The target is the IMS import disulfide relay-system CHCH-CHCH-like Cx9C domain-containing protein from Malassezia.

Target sequence: MENAMETVGRNCATEMANFERCIVANKGDGSKCAEAQQALGQCAARAVPLLQAVKEQCGPAIRAYDSCMQRNAQKSDDELTEACTPMLRELWACTERVKAETSS

Starting nanobody, numbered sequentially along the chain: EVQLVESGGGLVQPGGSLRLSCAASGFTGRAYIDAWFRQAPGKEREGVSGIYGGGDVTYYADSVKGRFTISSDNAKNTVYLQMNSLRPEDTAVYYCARAPLSPVLPFLPFEYAYWGKGTLVTVSS

A model of the two together, with the target as the first chain:
């Protein structure tokens, strides 16, 4: 069946082209492409039911990971990774659950 | 200046193996999620594999599970993709990507802000 990227490519072609052009113009440094990235993400959320479902159903896991990153921002990379890996693991587990439910 | 540089692409026969490397430099941020994407001619860029926490959390596309292994060497700021049992349909330009925060769907390319230029992998008899 059609995957999410095929759906985004079909329904968000302008936003994708703008993001890709910005990435190329900045030699792969997309930190300068936040507006284009946001526009593409908003279009993709409208076009891709899976992305909507993950944002709705995995909200607590998203917030837990984001909160962990904020709490540990001053620590070394190893300490930050160790502290926040459990939250990321739960977030990706939630995403996989939603992906499986949406596909069936 | 931040940079991701892929290497290790080339021509290999079906059933062969290849190891890709992605060297990261210039990054001052915190924990990143690193991923490999690929794009075959005429197709959209697709997620292949990703890694966080020095290997504690990984993902693989269904099409590569059991054949590809992602790993990292945090001391060298380098991410690897070991590709075994290669098939002609694995032919693509492989890109390294890095996300600074909050990837919701880690196989979607627009979740990643930093990109390399890509390295070509050709699997052909």
């Amino acid at each position: 069946m059609e995957n999410a990227m095929e759906t985004v490519g079909r329904n968000c072609a302008t936003e994708m082209a703008n993001f890709e052009r910005c990435i190329v113009a900045n030699k792969g440094d997309g930190s300068k492409c936040a507006e284009a990235q946001q526009a593409l993400g908003q279009c993709a959320a409208r076009a891709v039911p899976l992305l909507q479902a993950v944002k709705e159903q995995c909200g607590p896991a998203i917030r837990a990971y984001d909160s962990c990153m904020q709490r540990n921002a001053q620590k070394s990379d190893d300490e930050l990774t160790e502290a926040c890996t459990p939250m990321l693991r739960e977030l990706w587990a939630c995403t996989e659950r939603v992906k499986a439910e949406t596909s069936s | 200046e931040v940079q991701l540089v892929e290497s290790g692409g080339g021509l290999v026969q079906p059933g062969g193996s290849l190891r890709l490397s992605c060297a990261a430099s210039g990054f001052t941020g915190r924990a990143y999620i690193d991923a490999w994407f690929r794009q075959a001619p005429g197709k959209e860029r697709e997620g292949v594999s990703g890694i966080y926490g020095g290997g504690d959390v990984t993902y693989y596309a269904d099409s590569v599970k059991g054949r590809f292994t992602i790993s990292s060497d945090n001391a060298k700021n380098t991410v690897y993709l070991q590709m075994n049992s290669l098939r002609p349909e694995d032919t693509a330009v492989y890109y390294c990507a890095r996300a600074p925060l909050s990837p919701v769907l880690p196989f979607l390319p627009f979740e990643y802000a930093y990109w390399g230029k890509g390295t070509l992998v050709t699997v052909s008899s």

Every structure and binding effect described here is computed rather than measured.

## Variant 1: G55L

With G55L, binding is expected to increase relative to the running best, the starting design, so the mutation stays. Neither glycine nor leucine at this CDR2 position touches the target steadily. Elsewhere, binder Phe110 gains target Phe19 and binder Asp56 loses target Thr85, leaving no clear explanation.

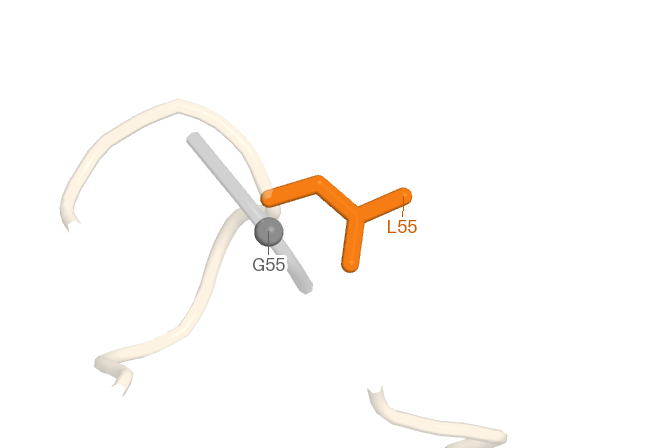
G55L, with no target residue near enough to draw; close-ups show old side chains gray, new ones orange and target residues blue. Throughout, dashed lines are the polar contacts of just the one model drawn; some don't hold up in repeat predictions, and the text doesn't count them.

## Variant 2: R30S

R30S is modelled as a far looser binder than the running best. In CDR1, Arg30 hydrogen-bonds to the backbone of target Ala73, and in the starting design it also forms a salt bridge with target Asp77. The variant cannot be placed reliably, perhaps because serine lacks arginine's reach and charge.

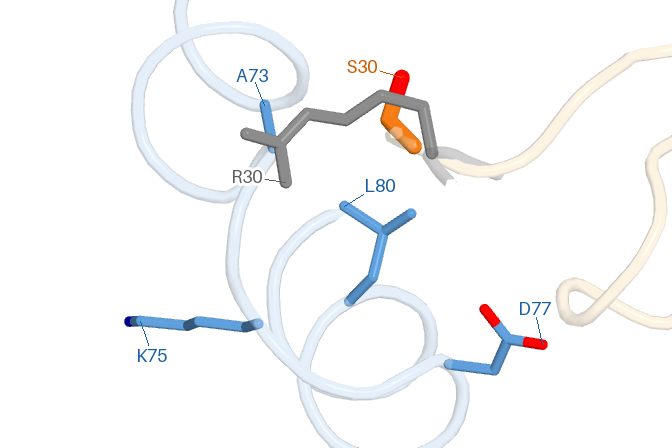
R30S beside target Ala73, Lys75, Asp77 and Leu80.

## Variant 3: Y52I and V57D

The binder bearing Y52I and V57D is predicted to stick far worse than the running best. Both original CDR2 residues rest against target Leu88, and Val57 also meets target Trp92. No dependable binding mode emerges. Losing a ring or putting charge against this hydrophobic patch could each be responsible.

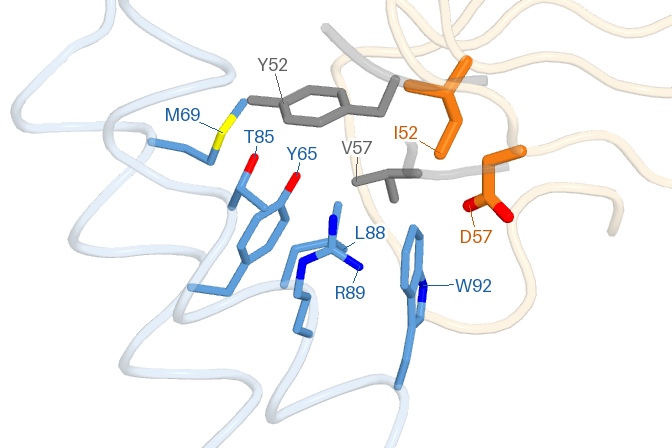
Y52I and V57D near target Leu88 and Trp92.

## Variant 4: V104Y and F107Y

Computed against the running best, V104Y with F107Y is strongly negative for binding. In CDR3, Val104 nestles against target Leu51 and Val54, while Phe107 only grazes target Lys99. The variant's placement is uncertain. Tyrosine may crowd valine's space, though the mutations are not separated.

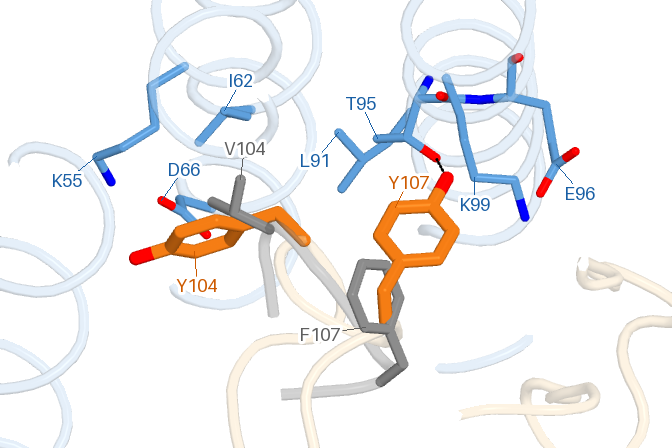
V104Y and F107Y near target Lys55, Ile62 and Lys99.

## Variant 5: V57I

For V57I, the model expects binding to fall sharply. Val57 sits against target Leu88 and Trp92, and isoleucine leaves the binder without a credible placement. Since the mutation adds only one carbon, the fit here may be very tight.

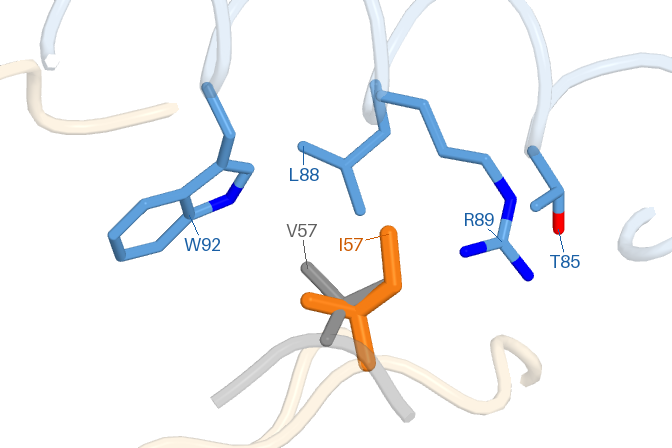
V57I beside target Leu88 and Trp92.

## Variant 6: Y52Q and G53V

With Y52Q and G53V, binding is expected to decrease relative to the running best. Gln52 keeps tyrosine's contact with target Leu88, while Val53 gives up glycine's faint touch on target Thr81. New contacts elsewhere, including binder Leu55 with target Thr81 and Thr85, do not compensate. The lost ring or reduced CDR2 flexibility may be the cost.

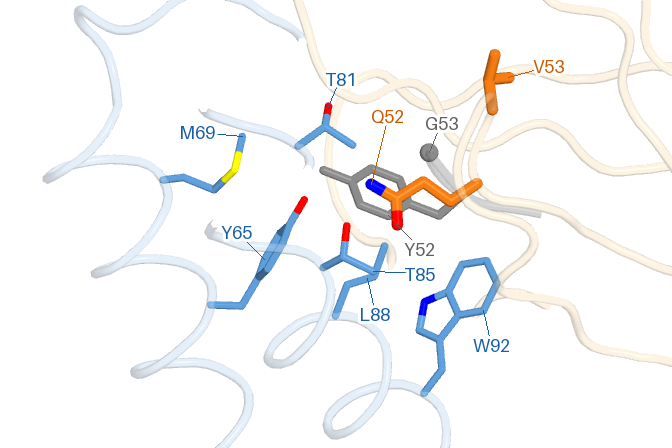
Y52Q and G53V near target Thr81, Leu88 and Trp92.

## Variant 7: P100D and L105F

P100D with L105F is predicted to bind more tightly than the running best, and both carry forward. In CDR3, position 100 has no steady target contact either way. Leu105 touches target Leu51, whereas Phe105 also reaches target Met1 and Val54, plausibly covering more hydrophobic surface.

Binder Tyr32 gains target Met69, and binder Tyr52 and the Gly54 backbone hydrogen-bond to target Trp92 and Thr81 respectively, although binder Tyr59 leaves Trp92. This variant alone cannot apportion the credit.

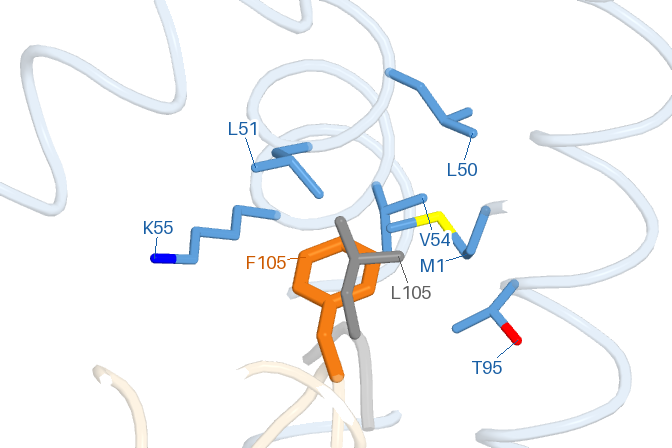
L105F beside target Met1, Leu51 and Val54.

## Variant 8: F105L and Y114L

The binder bearing F105L and Y114L is predicted to stick worse than the running best. Leu105 keeps target Leu51 and adds Leu50, but releases Met1 and Val54. At the end of CDR3, Leu114 keeps target Asp29 but loses Ser31. Both mutations remove a ring, and either may thin the interface.

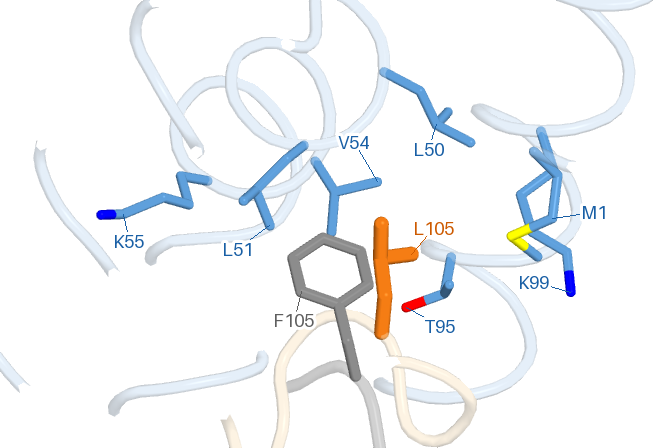
F105L near target Met1, Leu50, Leu51 and Val54.

## Variant 9: Y112I and Y114S

Y112I with Y114S is computed to be strongly negative for binding against the running best. In CDR3, Tyr112 only brushes target Phe19 and Gln37, while Tyr114 lies against target Asp29 and Ser31. No trustworthy complex results. The rings may support both these contacts and the loop's shape.

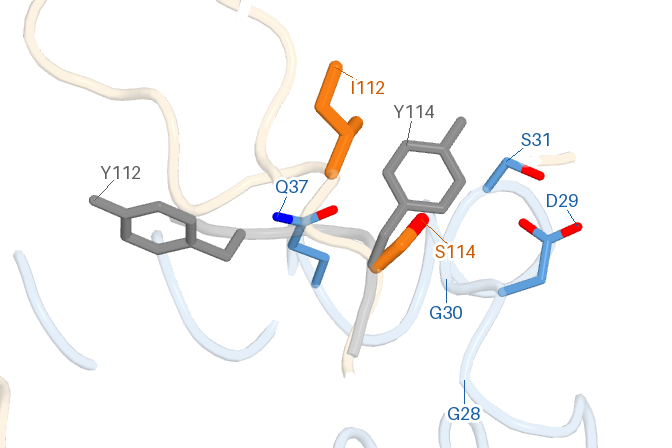
Y112I and Y114S laid onto the earlier design's pose, near target Asp29, Ser31 and Gln37.

## Variant 10: S102N

For S102N, the model expects binding to rise, and the mutation is kept. In CDR3, Ser102 touches target Tyr65. Asparagine retains that contact and also hydrogen-bonds to target Asp66. Its longer amide side chain probably brings a donor within reach of the carboxylate.

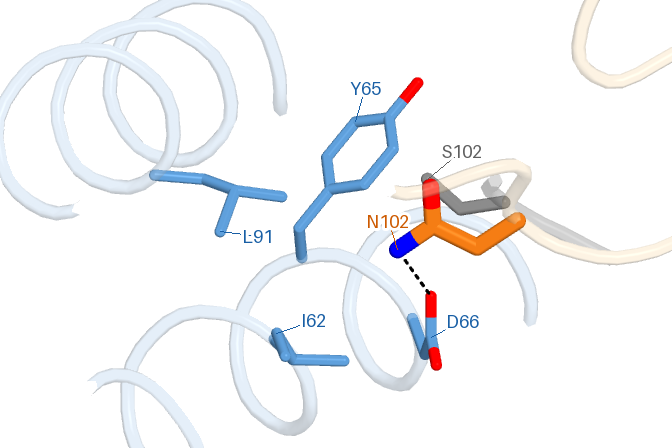
S102N beside target Tyr65 and Asp66.

## Variant 11: N102M

With N102M, binding is expected to decrease relative to the running best. Methionine still meets target Tyr65, but its side chain cannot donate a hydrogen bond and loses target Asp66. Binder Tyr32 bonds to Asp66 instead, apparently an inadequate substitute for a polar residue at 102.

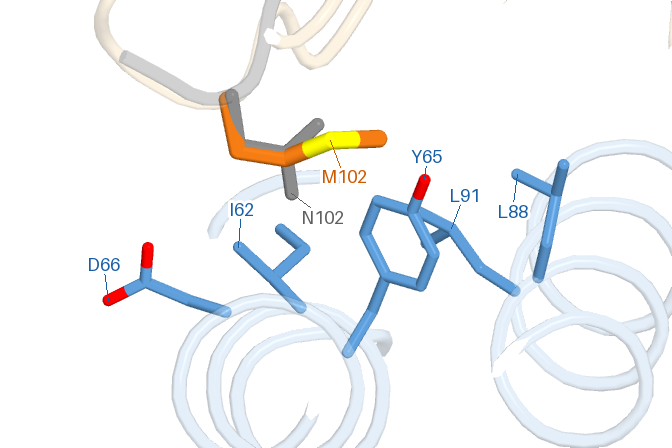
N102M beside target Tyr65 and Asp66.

## Variant 12: I33V and D56G

I33V with D56G is modelled as a tighter binder than the running best, and both are retained. Neither position 33 in CDR1 nor 56 in CDR2 has a steady target contact before or after. The contacts do not explain the gain, though smaller side chains might let the loops settle more easily.

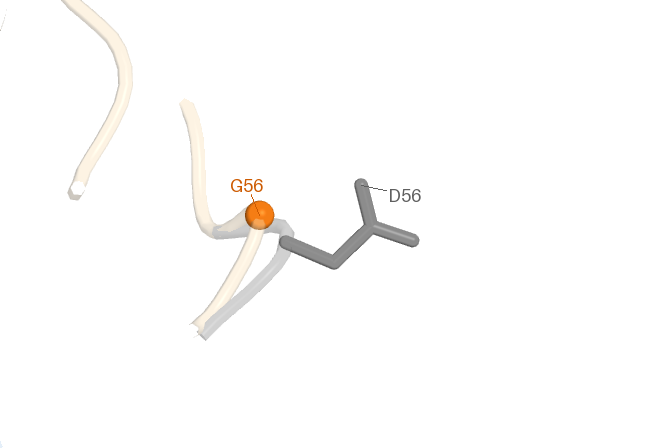
D56G, with no target residue near enough to draw.

## Variant 13: L55F and A113D

The binder bearing L55F and A113D is predicted to stick far worse than the running best. By now, Leu55 nestles among target Tyr65, Met69 and Leu80, while Ala113 in CDR3 lies against target Gly30. The variant finds no reliable position. Phenylalanine may overfill its site, or aspartate may be repelled by nearby target Asp29.

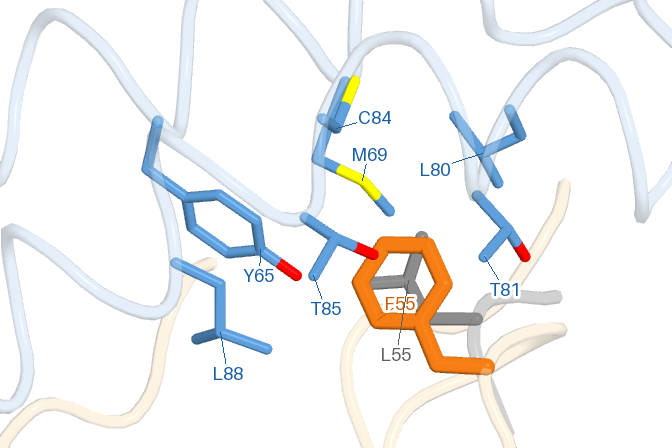
L55F among target Tyr65, Met69 and Leu80.

## Variant 14: F105L

Computed against the running best, F105L is negative for binding. Phe105 covers target Leu51, Val54 and Lys55, whereas leucine meets only Leu50 and Leu51. Binder Tyr32 also loses target Tyr65 and Met69, and binder Arg30 loses target Leu80. This lone reversal suggests that phenylalanine contributed to variant 7's gain.

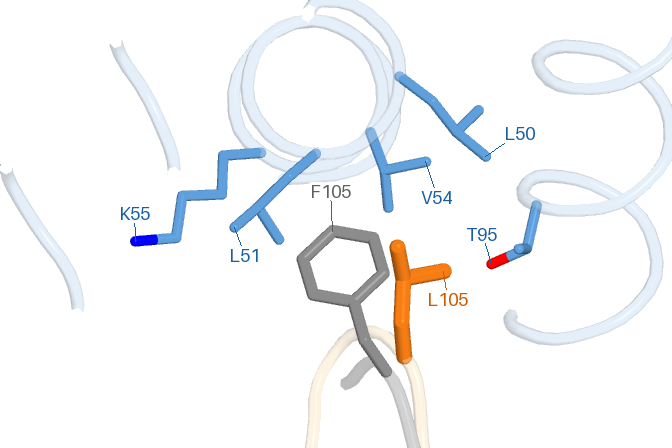
F105L beside target Leu50, Leu51, Val54 and Lys55.

## Variant 15: Y32G and L108T

For Y32G with L108T, the model expects binding to fall steeply. In CDR1, glycine gives up Tyr32's hold on target Tyr65 and Met69. In CDR3, Thr108 keeps target Met5 but loses Leu51. Binder Asn102's bond to target Asp66 also disappears. Both mutations remove hydrophobic bulk, so either could drive the loss.

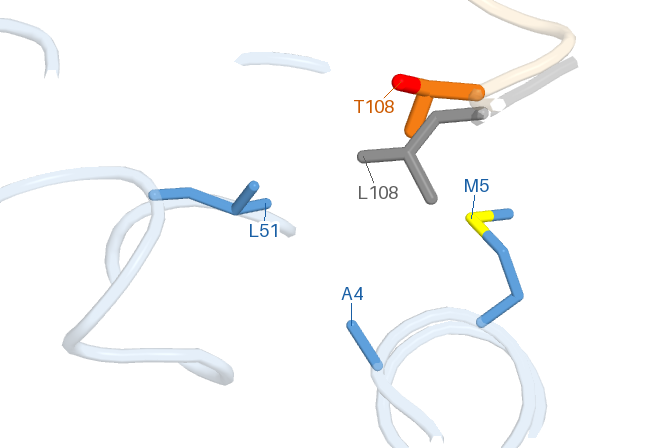
L108T near target Ala4, Met5 and Leu51.

## Variant 16: Y32N and Y114R

With Y32N and Y114R, binding is expected to drop far below the running best. Arg114 turns tyrosine's contact with target Asp29 into a salt bridge, but Asn32 loses target Tyr65 and Met69. Hydrogen bonds to target Trp92, Thr81 and Asp77 also vanish. The new charge pair apparently cannot offset these losses.

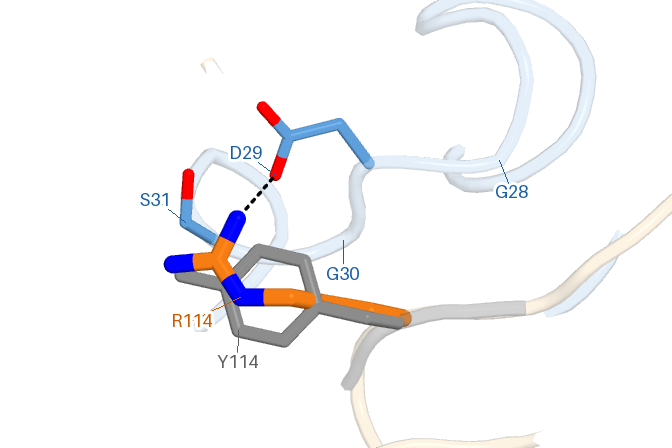
Y114R beside target Asp29, Gly30 and Ser31.

## Variant 17: T58S and Y114L

T58S with Y114L is predicted to be far looser than the running best. In CDR2, position 58 skims target Trp92 with either side chain, and Leu114 still touches target Asp29. The contacts leave the drop unexplained, although every variant replacing Tyr114 fares poorly, always alongside another mutation.

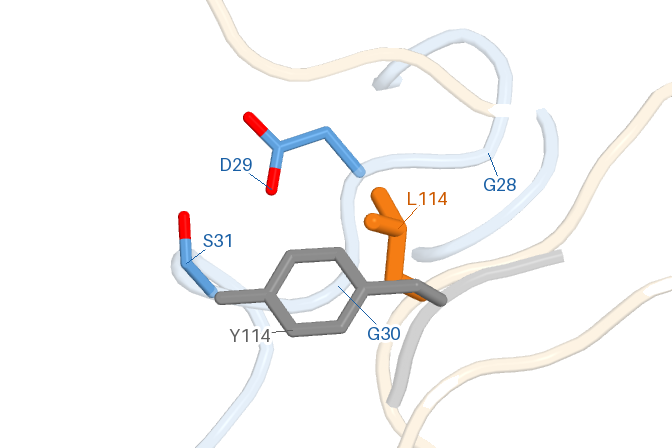
Y114L beside target Asp29, Gly30 and Ser31.

## Variant 18: N102F and F110Y

The binder bearing N102F and F110Y is predicted to stick far worse than the running best. Phe102 gains target Leu88 and Leu91 but forfeits the Asp66 hydrogen bond. In CDR3, Tyr110 keeps target Leu40, Gly41, Ala44 and the backbone bond to Gln37, yet loses Met5, Val8 and Phe19. Its hydroxyl may suit this nonpolar pocket poorly, but either mutation could be costly.

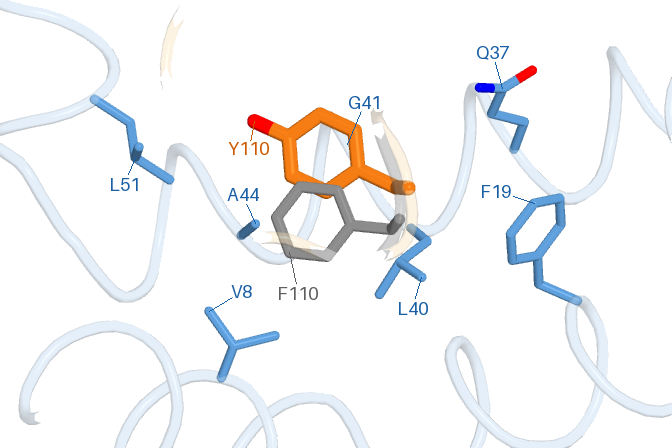
F110Y among target Val8, Phe19, Gln37, Leu40 and Ala44.

## The design and its target

The overall best is variant 12, carrying I33V, G55L, D56G, P100D, S102N and L105F. It is predicted to bind far better than the starting design, with a confidently modelled interface.

Final sequence: EVQLVESGGGLVQPGGSLRLSCAASGFTGRAYVDAWFRQAPGKEREGVSGIYGGLGVTYYADSVKGRFTISSDNAKNTVYLQMNSLRPEDTAVYYCARADLNPVFPFLPFEYAYWGKGTLVTVSS

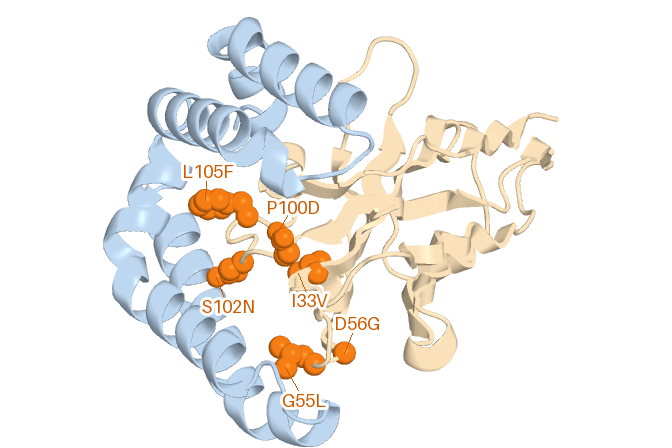
The final complex, with the target pale blue, the binder pale orange and side chains that differ from the start as orange spheres.

The predictions favor closely fitted hydrophobic side chains against the target's helices. In CDR3, binder Phe105 covers target Leu51, Val54 and Lys55, Leu108 meets Met5 and Leu51, and Phe110 fills the pocket around Val8, Phe19 and Leu40. Binder Tyr32 and Leu55 share target Tyr65 and Met69, while binder Tyr52 and Val57 cover target Leu88 and Trp92.

They also favor well-placed polar partners: a long, positive Arg30 reaching target Asp77 and the Lys75 backbone, and the amide of Asn102 bonding to target Asp66.

Lone mutations argue against serine at binder position 30, isoleucine at 57, methionine at 102 and leucine at 105. Less certainly, because the evidence comes from paired mutations, the predictions favor keeping the rings at 32, 52 and 114, leaving 55 and 104 no larger, and avoiding a hydroxyl at 110 or negative charge at 57 and 113.